User: The target is quinol monooxygenase from Pseudomonas: MKPVNPRDTSVHLIATVQAKPGKETELLDALAALVDASIAEAGCLQYALHVEPERPGVFVFYEAWQNQAALDEHMASTHFQSFVAISGALIEGTTDIRKLTRIR

The starting nanobody, numbered sequentially like the target, is: EVQLVESGGGLVQPGRSLTLSCAASGFDFSKYAMGWYRQAPGKQRELVAAILLYYVEYADSVKGRFTISRDNAKNSIYLQMNSLRPEDTALYYCAKNKRPFSLDADPSDMDYWGQGTQVTVSS

A model of the two together, with the target as the first chain:
């Protein structure tokens, strides 16, 4: 699969996060704070949080980063690590990621 | 020195299960993505599953059948392999990502490898 622009280094991914039963609101509050901090990162192109209307405890991120180094910096950031520290009490299981290549 | 020691391989019948373990030492374990990779004869090493923090990634061919897990207190990762198929026959390697907090799971992004544990799925 060929990227839209051969020089495009951007990294795109989708991550789906499921709240533990009874933790839906608390998880949403934590994710909202994470979004606010993440969109301020210089390397963040997009950091969009969604909910599926029929599944209120399931949240979907679409993320775009300037390059892999920007995503690595996000993963190492204080705001992301702060979320990680509380995530075990809020998230059911682990989160599968889907890495995407933009073609248009 | 970094050491990665795999165990749990063996010969099993199709449809059976195995659990692989990898004990790690010599680095700040919780900061690095870890992964399981496999190599069949005459083929390149390929990703099976990788884990960093609460994120996991699976090869399409194993999704739904294999589960990677991590225990930071024991500096270990595990691979639960269910519904094994002859196509899963390979030498399975544990590997450590060369950069902390990196989600790059390509084999070229790993700086240390275990010696491997053989999994053979055969009637």
């Amino acid at each position: 699969m060929k990227p839209v622009n051969p020089r495009d280094t951007s990294v795109h991914l989708i991550a789906t996060v499921q709240a533990k039963p009874g933790k839906e609101t608390e998880l949403l509050d934590a994710l909202a704070a994470l979004v606010d901090a993440s969109i301020a990162e210089a390397g963040c192109l997009q950091y969009a949080l969604h909910v599926e209307p029929e599944r209120p405890g399931v949240f979907v991120f679409y993320e775009a980063w300037q390059n892999q180094a920007a995503l690595d910096e996000h993963m190492a950031s204080t705001h992301f690590q702060s979320f990680v520290a509380i995530s075990g009490a809020l998230i059911e299981g682990t989160t599968d990621i889907r890495k995407l290549t933009r073609i248009r | 020195e970094v050491q990665l020691v795999e165990s749990g391989g063996g010969l099993v019948q199709p449809g059976r299960s195995l659990t692989l373990s990898c004990a790690a030492s010599g680095f700040d374990f919780s900061k690095y993505a870890m992964g399981w990779y496999r190599q069949a004869p005459g083929k390149q090493r390929e990703l099976v599953a990788a884990i960093l923090l609460y994120y996991v990634e699976y090869a399409d061919s194993v999704k739904g059948r294999f589960t990677i897990s991590r225990d930071n207190a024991k500096n270990s990762i595990y691979l639960q392999m269910n519904s094994l198929r002859p196509e899963d026959t390979a030498l399975y390697y544990c590997a450590k990502n060369k950069r902390p907090f990196s989600l790059d799971a390509d084999p070229s992004d790993m700086d240390y490898w275990g010696q491997g544990t053989q999994v053979t799925v055969s009637s």

All structures and binding effects here are computed, not measured.

What happens on changing binder tyrosine 54 to phenylalanine?

Model: Predicted binding is improved, and this variant becomes the incumbent. In CDR2, both rings lie against target Phe80, Phe83, Val84, Ser87, Ile91 and Thr95, and the backbone hydrogen bond to Thr95 persists. The contacts alone do not explain the gain, but this largely nonpolar pocket probably prefers a ring without a hydroxyl.

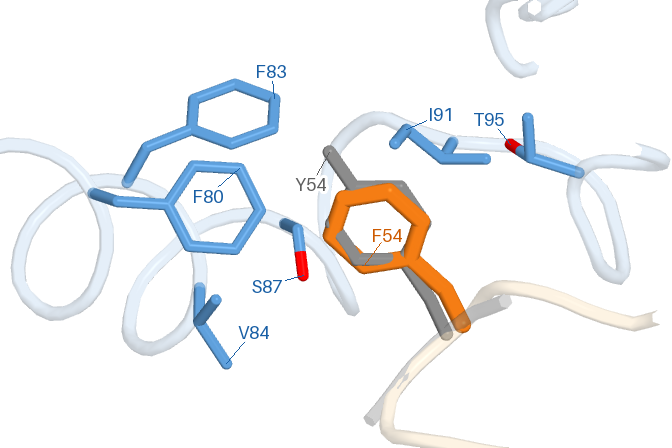
Tyrosine 54 (gray) to phenylalanine (orange), with target Phe80, Phe83, Val84 and Ile91 among the residues in blue. These views use one predicted model apiece and draw its polar contacts as dashes; some don't hold up in repeat predictions, and the text doesn't count them.

User: And binder leucine 53 to phenylalanine?

Model: This is predicted to stabilize the complex and is carried forward. Leucine at this CDR2 position reaches target Val84, whereas phenylalanine also meets Met75 and Phe80. The broader hydrophobic contact seems to outweigh the loss of one between binder Leu103 and target Leu71.

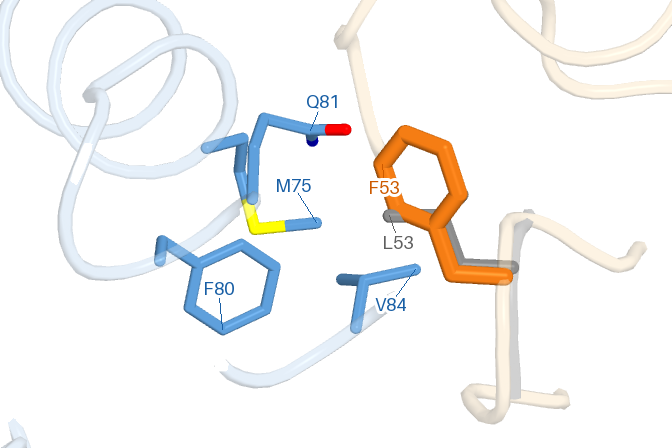
Leucine 53 to phenylalanine, with target Met75, Phe80 and Val84.

User: What about binder leucine 103 to glycine?

Model: The variant is predicted to bind more weakly, so leucine stays. From CDR3, it rests on target Met75 and Ile97, and its backbone hydrogen-bonds to Lys99. Glycine only grazes target Asp72 and Lys99, presumably leaving the hydrophobic surface uncovered.

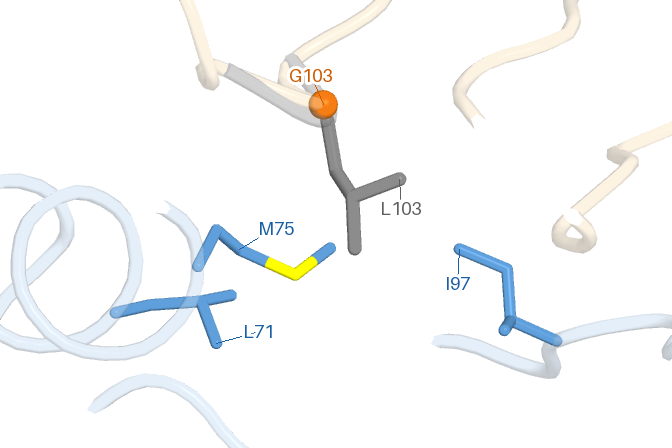
Leucine 103 to glycine, with target Leu71, Met75 and Ile97.

User: How does binder tyrosine 55 to serine fare?

Model: Predicted binding is essentially unchanged, and the incumbent stands. This CDR2 tyrosine contacts target Met75, Phe80, Thr95 and Ile97, while serine keeps only Ile97. Binder Val56 also loses contact with target Asp96, and binder Glu57 with target Ile97. The contacts do not explain why these losses are tolerated.

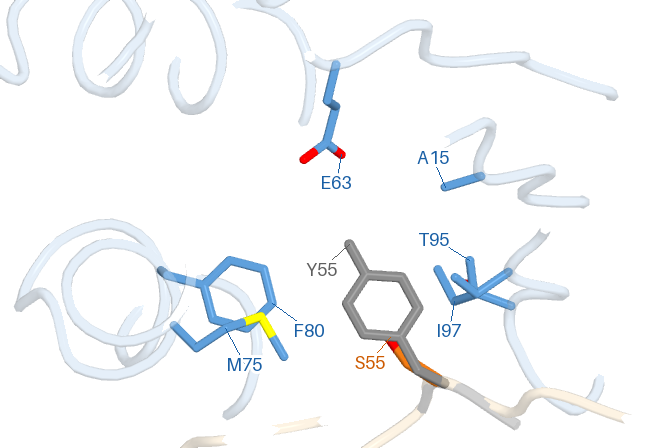
Tyrosine 55 to serine, with target Met75, Phe80, Thr95 and Ile97.

User: What does binder glutamate 57 to lysine do?

Model: It is predicted to destabilize the complex greatly and is dropped. The CDR2 glutamate forms a salt bridge with target Lys99 and leans on Ile97; lysine merely brushes Ile97 and probably repels Lys99. Nearby contacts with target Met75 and Asp96 also go. Binder Asp104 picks up a salt bridge to target Lys99, apparently without making up the loss.

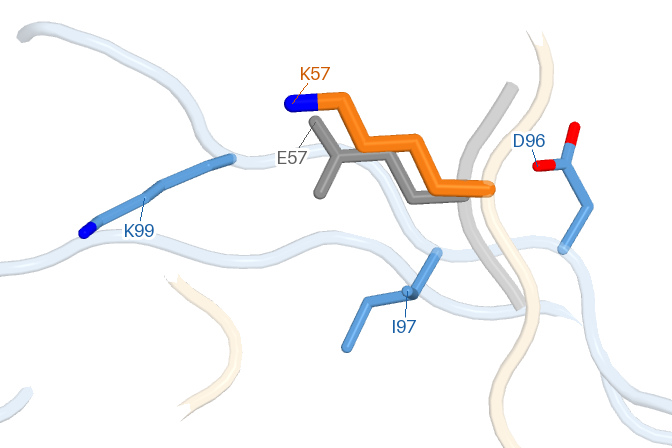
Glutamate 57 to lysine, with target Asp96, Ile97 and Lys99.

User: And binder phenylalanine 53 to tyrosine?

Model: Predicted binding is reduced, so phenylalanine remains. Tyrosine retains the contacts with target Met75, Phe80 and Val84 and adds a hydrogen bond to Gln81, which loses its contact with binder Phe101. The new bond may not repay the cost of taking a hydroxyl out of water.

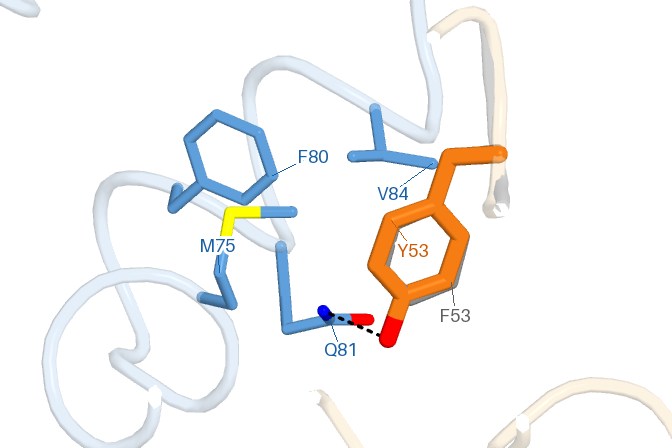
Phenylalanine 53 to tyrosine, with target Met75, Phe80, Gln81 and Val84.

User: What about binder leucine 52 to tryptophan?

Model: This variant is predicted to bind far more weakly and is set aside. The CDR2 leucine sits against target Met75, but the tryptophan cannot be placed reliably. Its bulk may be too much for the site, though no dependable contacts confirm that.

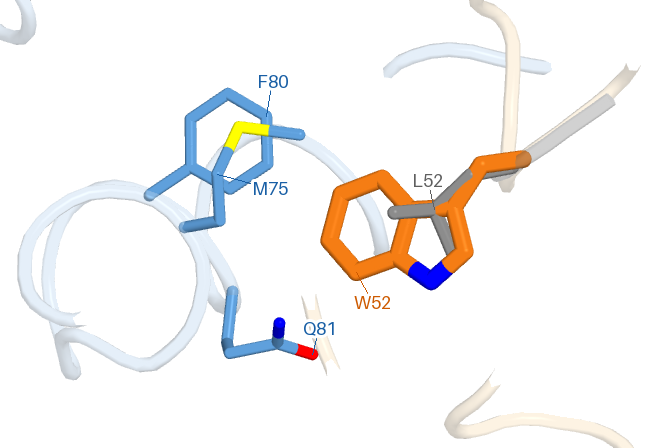
Leucine 52 to tryptophan, with target Met75, Phe80 and Gln81.

User: How about binder phenylalanine 101 to tyrosine?

Model: There is little change in predicted binding, and the incumbent holds. Either CDR3 ring covers target Met75 and Ala76, although tyrosine gives up Gln81. That suggests the Gln81 contact is dispensable.

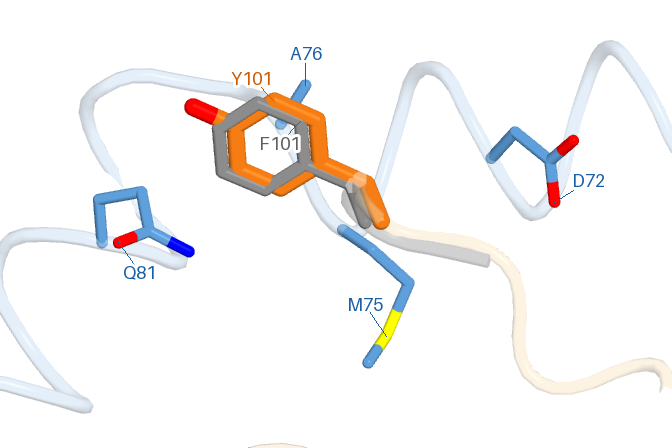
Phenylalanine 101 to tyrosine, with target Met75, Ala76 and Gln81.

User: What follows from binder valine 56 to lysine?

Model: Predicted binding is sharply reduced, so valine stays. This CDR2 residue touches target Thr94 and Asp96 and pairs backbone to backbone with Thr95 and Ile97. Lysine keeps only the Thr94 contact and Thr95 bond, while binder Glu57 and Phe101 lose target Ile97 and Gln81, respectively. Valine's beta-branched shape probably supports the extended backbone needed for strand pairing.

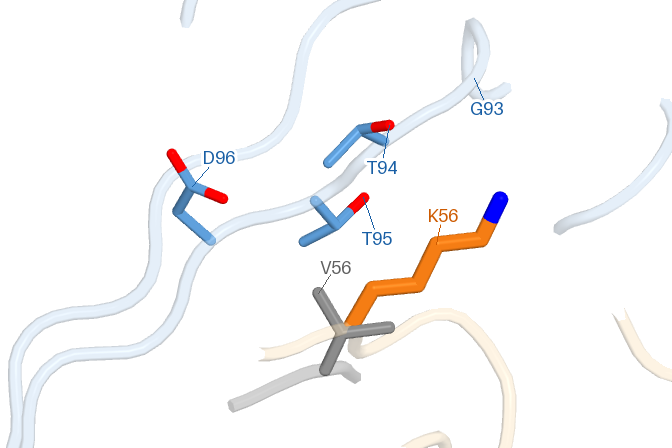
Valine 56 to lysine, with target Thr94, Thr95 and Asp96.

User: And binder phenylalanine 53 to glutamate?

Model: The substitution is predicted to destabilize the complex and is not kept. Glutamate hydrogen-bonds to target Gln81 and still meets Val84, but loses Met75 and Phe80. A charged group seems a poor replacement for a ring on this nonpolar patch.

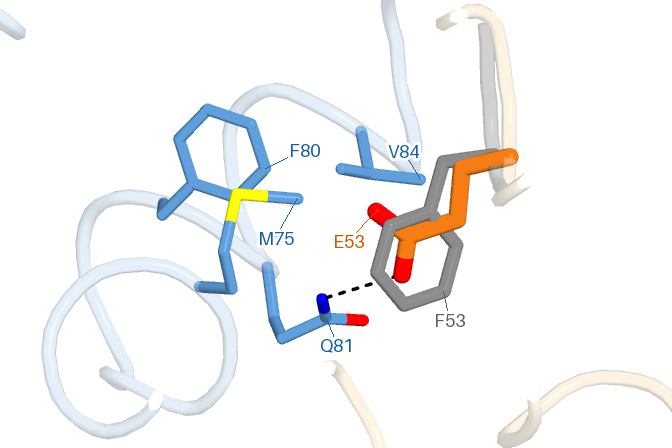
Phenylalanine 53 to glutamate, with target Met75, Phe80, Gln81 and Val84.

User: What about binder valine 56 to threonine?

Model: Predicted binding is about the same, leaving the incumbent in place. Threonine loses target Asp96 but preserves the Thr94 contact and both backbone bonds, to Thr95 and Ile97. It is branched like valine, which suggests that shape matters more here than a purely nonpolar side chain.

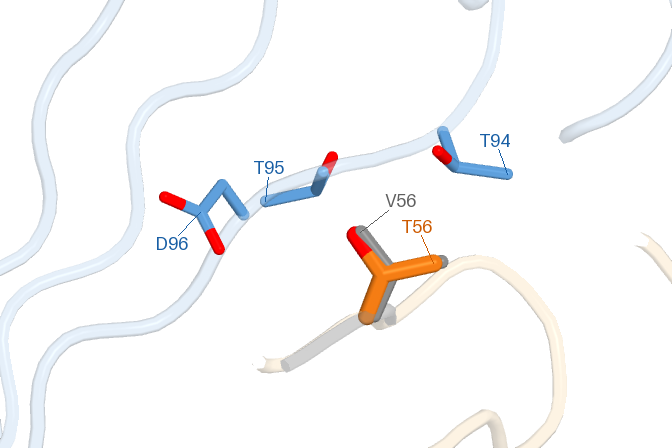
Valine 56 to threonine, with target Thr94, Thr95 and Asp96.

User: And binder valine 56 to histidine?

Model: It is predicted to bind more weakly, so valine is retained. Histidine holds target Thr94 and the Thr95 bond but loses Asp96 and the Ile97 bond, and binder Glu57 also parts from target Ile97. As with lysine, incomplete strand pairing is a likely cause.

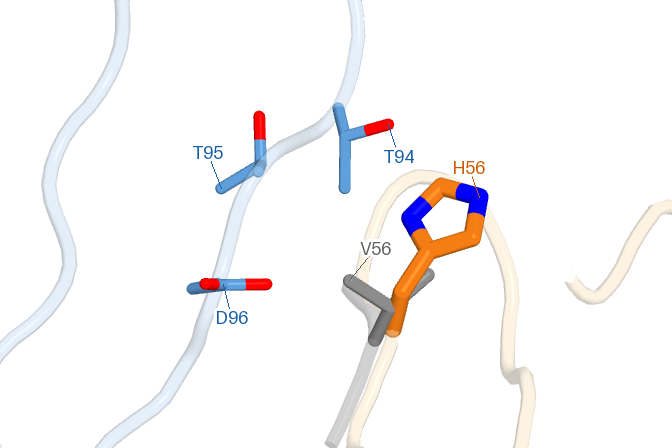
Valine 56 to histidine, with target Thr94, Thr95 and Asp96.

User: How does binder aspartate 104 to asparagine fare?

Model: It leaves predicted binding roughly unchanged and is not adopted. Both CDR3 side chains contact target Gln68, so the charge appears unnecessary. The salt bridge from binder Arg99 to target Asp72 disappears without an evident penalty.

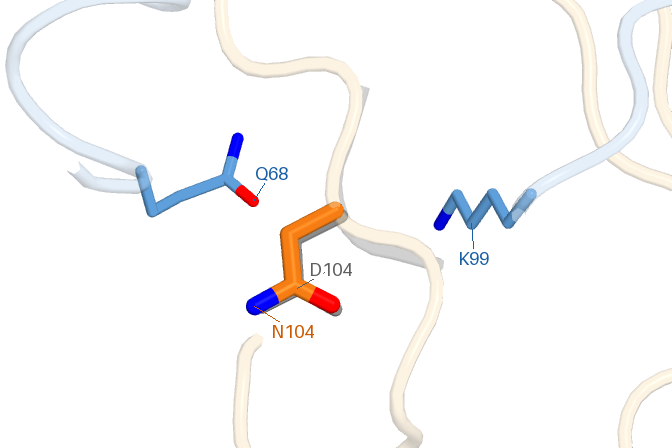
Aspartate 104 to asparagine, with target Gln68 and Lys99.

User: What about binder serine 102 to asparagine?

Model: The variant is predicted to bind more tightly and becomes the incumbent. This CDR3 serine only skims target Gln68 and Asp72, whereas asparagine settles against Asp72 and hydrogen-bonds to it. The longer amide probably brings a donor within reach of the carboxylate. Meanwhile, binder Glu57 loses its contact with target Ile97.

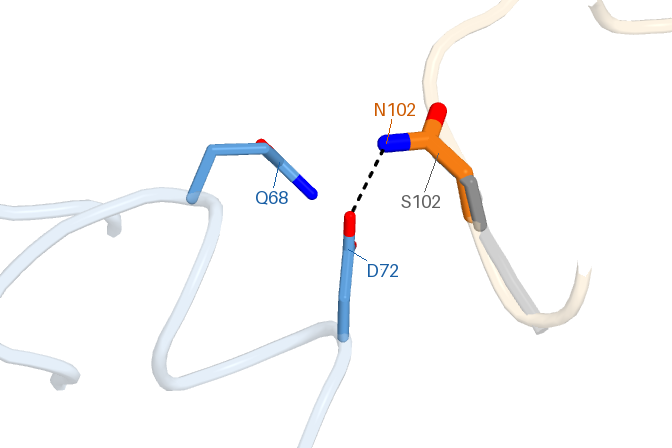
Serine 102 to asparagine, with target Gln68 and Asp72.

User: And binder phenylalanine 54 to arginine?

Model: A large destabilization is predicted, so phenylalanine stays. Arginine keeps target Ser87 and the Thr95 backbone bond and adds a hydrogen bond to the Gly93 backbone, but loses the packing against Phe80, Phe83, Val84, Ile91 and Thr95. Binder Glu57 regains target Ile97, yet vacating the hydrophobic pocket likely dominates.

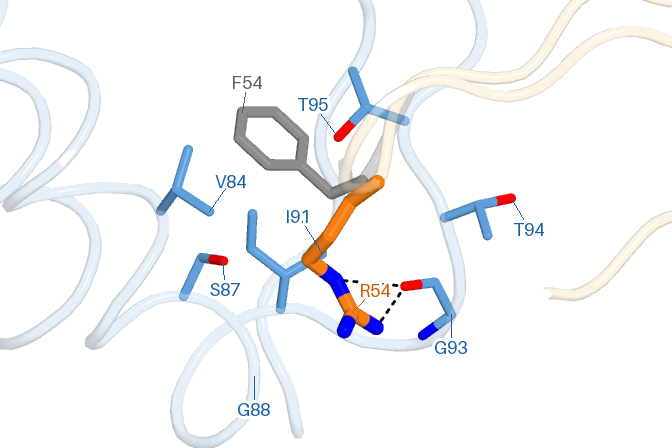
Phenylalanine 54 to arginine, with target Val84, Ser87, Ile91 and Gly93.

User: What does binder phenylalanine 53 to asparagine do?

Model: Predicted binding is reduced, and the incumbent remains. Asparagine contacts target Val84 but not Met75 or Phe80, and binder Leu103 loses target Ile97. The amide is probably too small and polar to stand in for the ring.

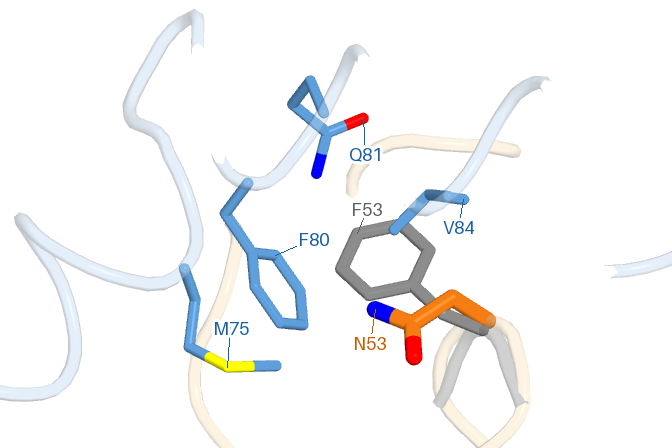
Phenylalanine 53 to asparagine, with target Met75, Phe80 and Val84.

User: What about binder glutamate 57 to lysine with Asn102 present?

Model: Again the variant is predicted to bind much more weakly and is dropped. Lysine touches target Ile97 but forfeits the Lys99 salt bridge, which passes to binder Asp104. Binder Leu52 and Val56 lose target Met75 and Asp96, respectively, and binder Leu103 loses its bond to target Lys99. Charge mismatch plausibly explains both results.

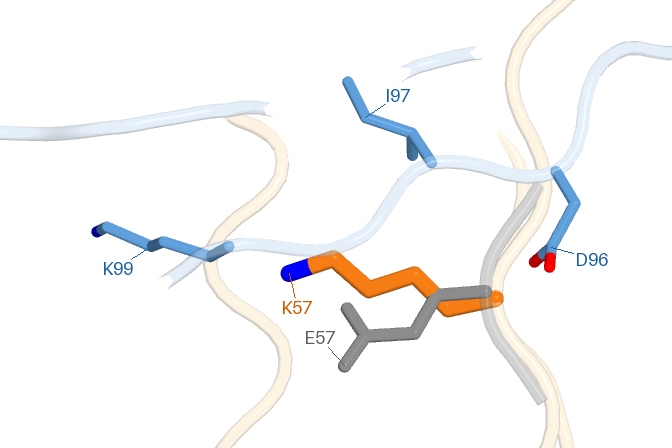
Glutamate 57 to lysine, with target Asp96, Ile97 and Lys99.

User: And binder valine 56 to phenylalanine?

Model: This is predicted to destabilize the complex, so valine stays. Phenylalanine keeps target Thr94 but loses Asp96 and both backbone bonds, and binder Phe54 still bonds to target Thr95, though no longer backbone to backbone. Binder Asp104 leaves target Gln68 and replaces binder Glu57 in the salt bridge with target Lys99. The bulky ring probably pushes the paired strands out of alignment.

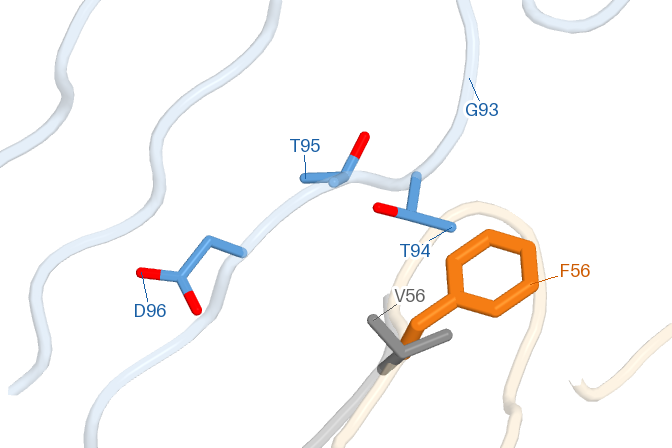
Valine 56 to phenylalanine, with target Thr94, Thr95 and Asp96.

User: Which design is best overall?

Model: The incumbent combines tyrosine 54 to phenylalanine, leucine 53 to phenylalanine and serine 102 to asparagine. It is predicted to bind far more tightly than the start, with a confidently modelled interface.

Its sequence is: EVQLVESGGGLVQPGRSLTLSCAASGFDFSKYAMGWYRQAPGKQRELVAAILFFYVEYADSVKGRFTISRDNAKNSIYLQMNSLRPEDTALYYCAKNKRPFNLDADPSDMDYWGQGTQVTVSS

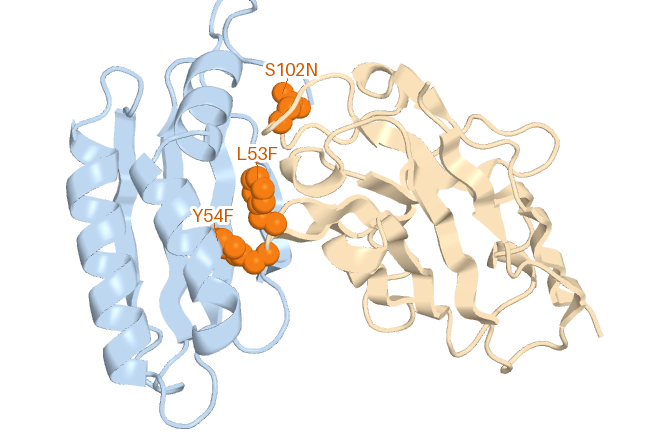
The final complex, with the target pale blue, the binder pale orange and the side chains that differ from the start as orange spheres.

User: What does this target want from a binder?

Model: The predictions favor nonpolar rings at binder positions 53 and 54, against the hydrophobic surface around target Phe80 and Val84. They also favor a small beta-branched residue at binder position 56, pairing with target Thr95 and Ile97, and a glutamate at binder position 57, facing target Lys99. Binder Leu52 and Leu103 cover target Met75, while binder Asn102 supplies a hydrogen bond to target Asp72. Binder positions 55, 101 and 104 each tolerate the one substitution examined.

On the binder, the predictions argue against tryptophan at 52, polar or charged groups at 53 and 54, long or bulky side chains at 56, a positive charge at 57 and removing the side chain at 103.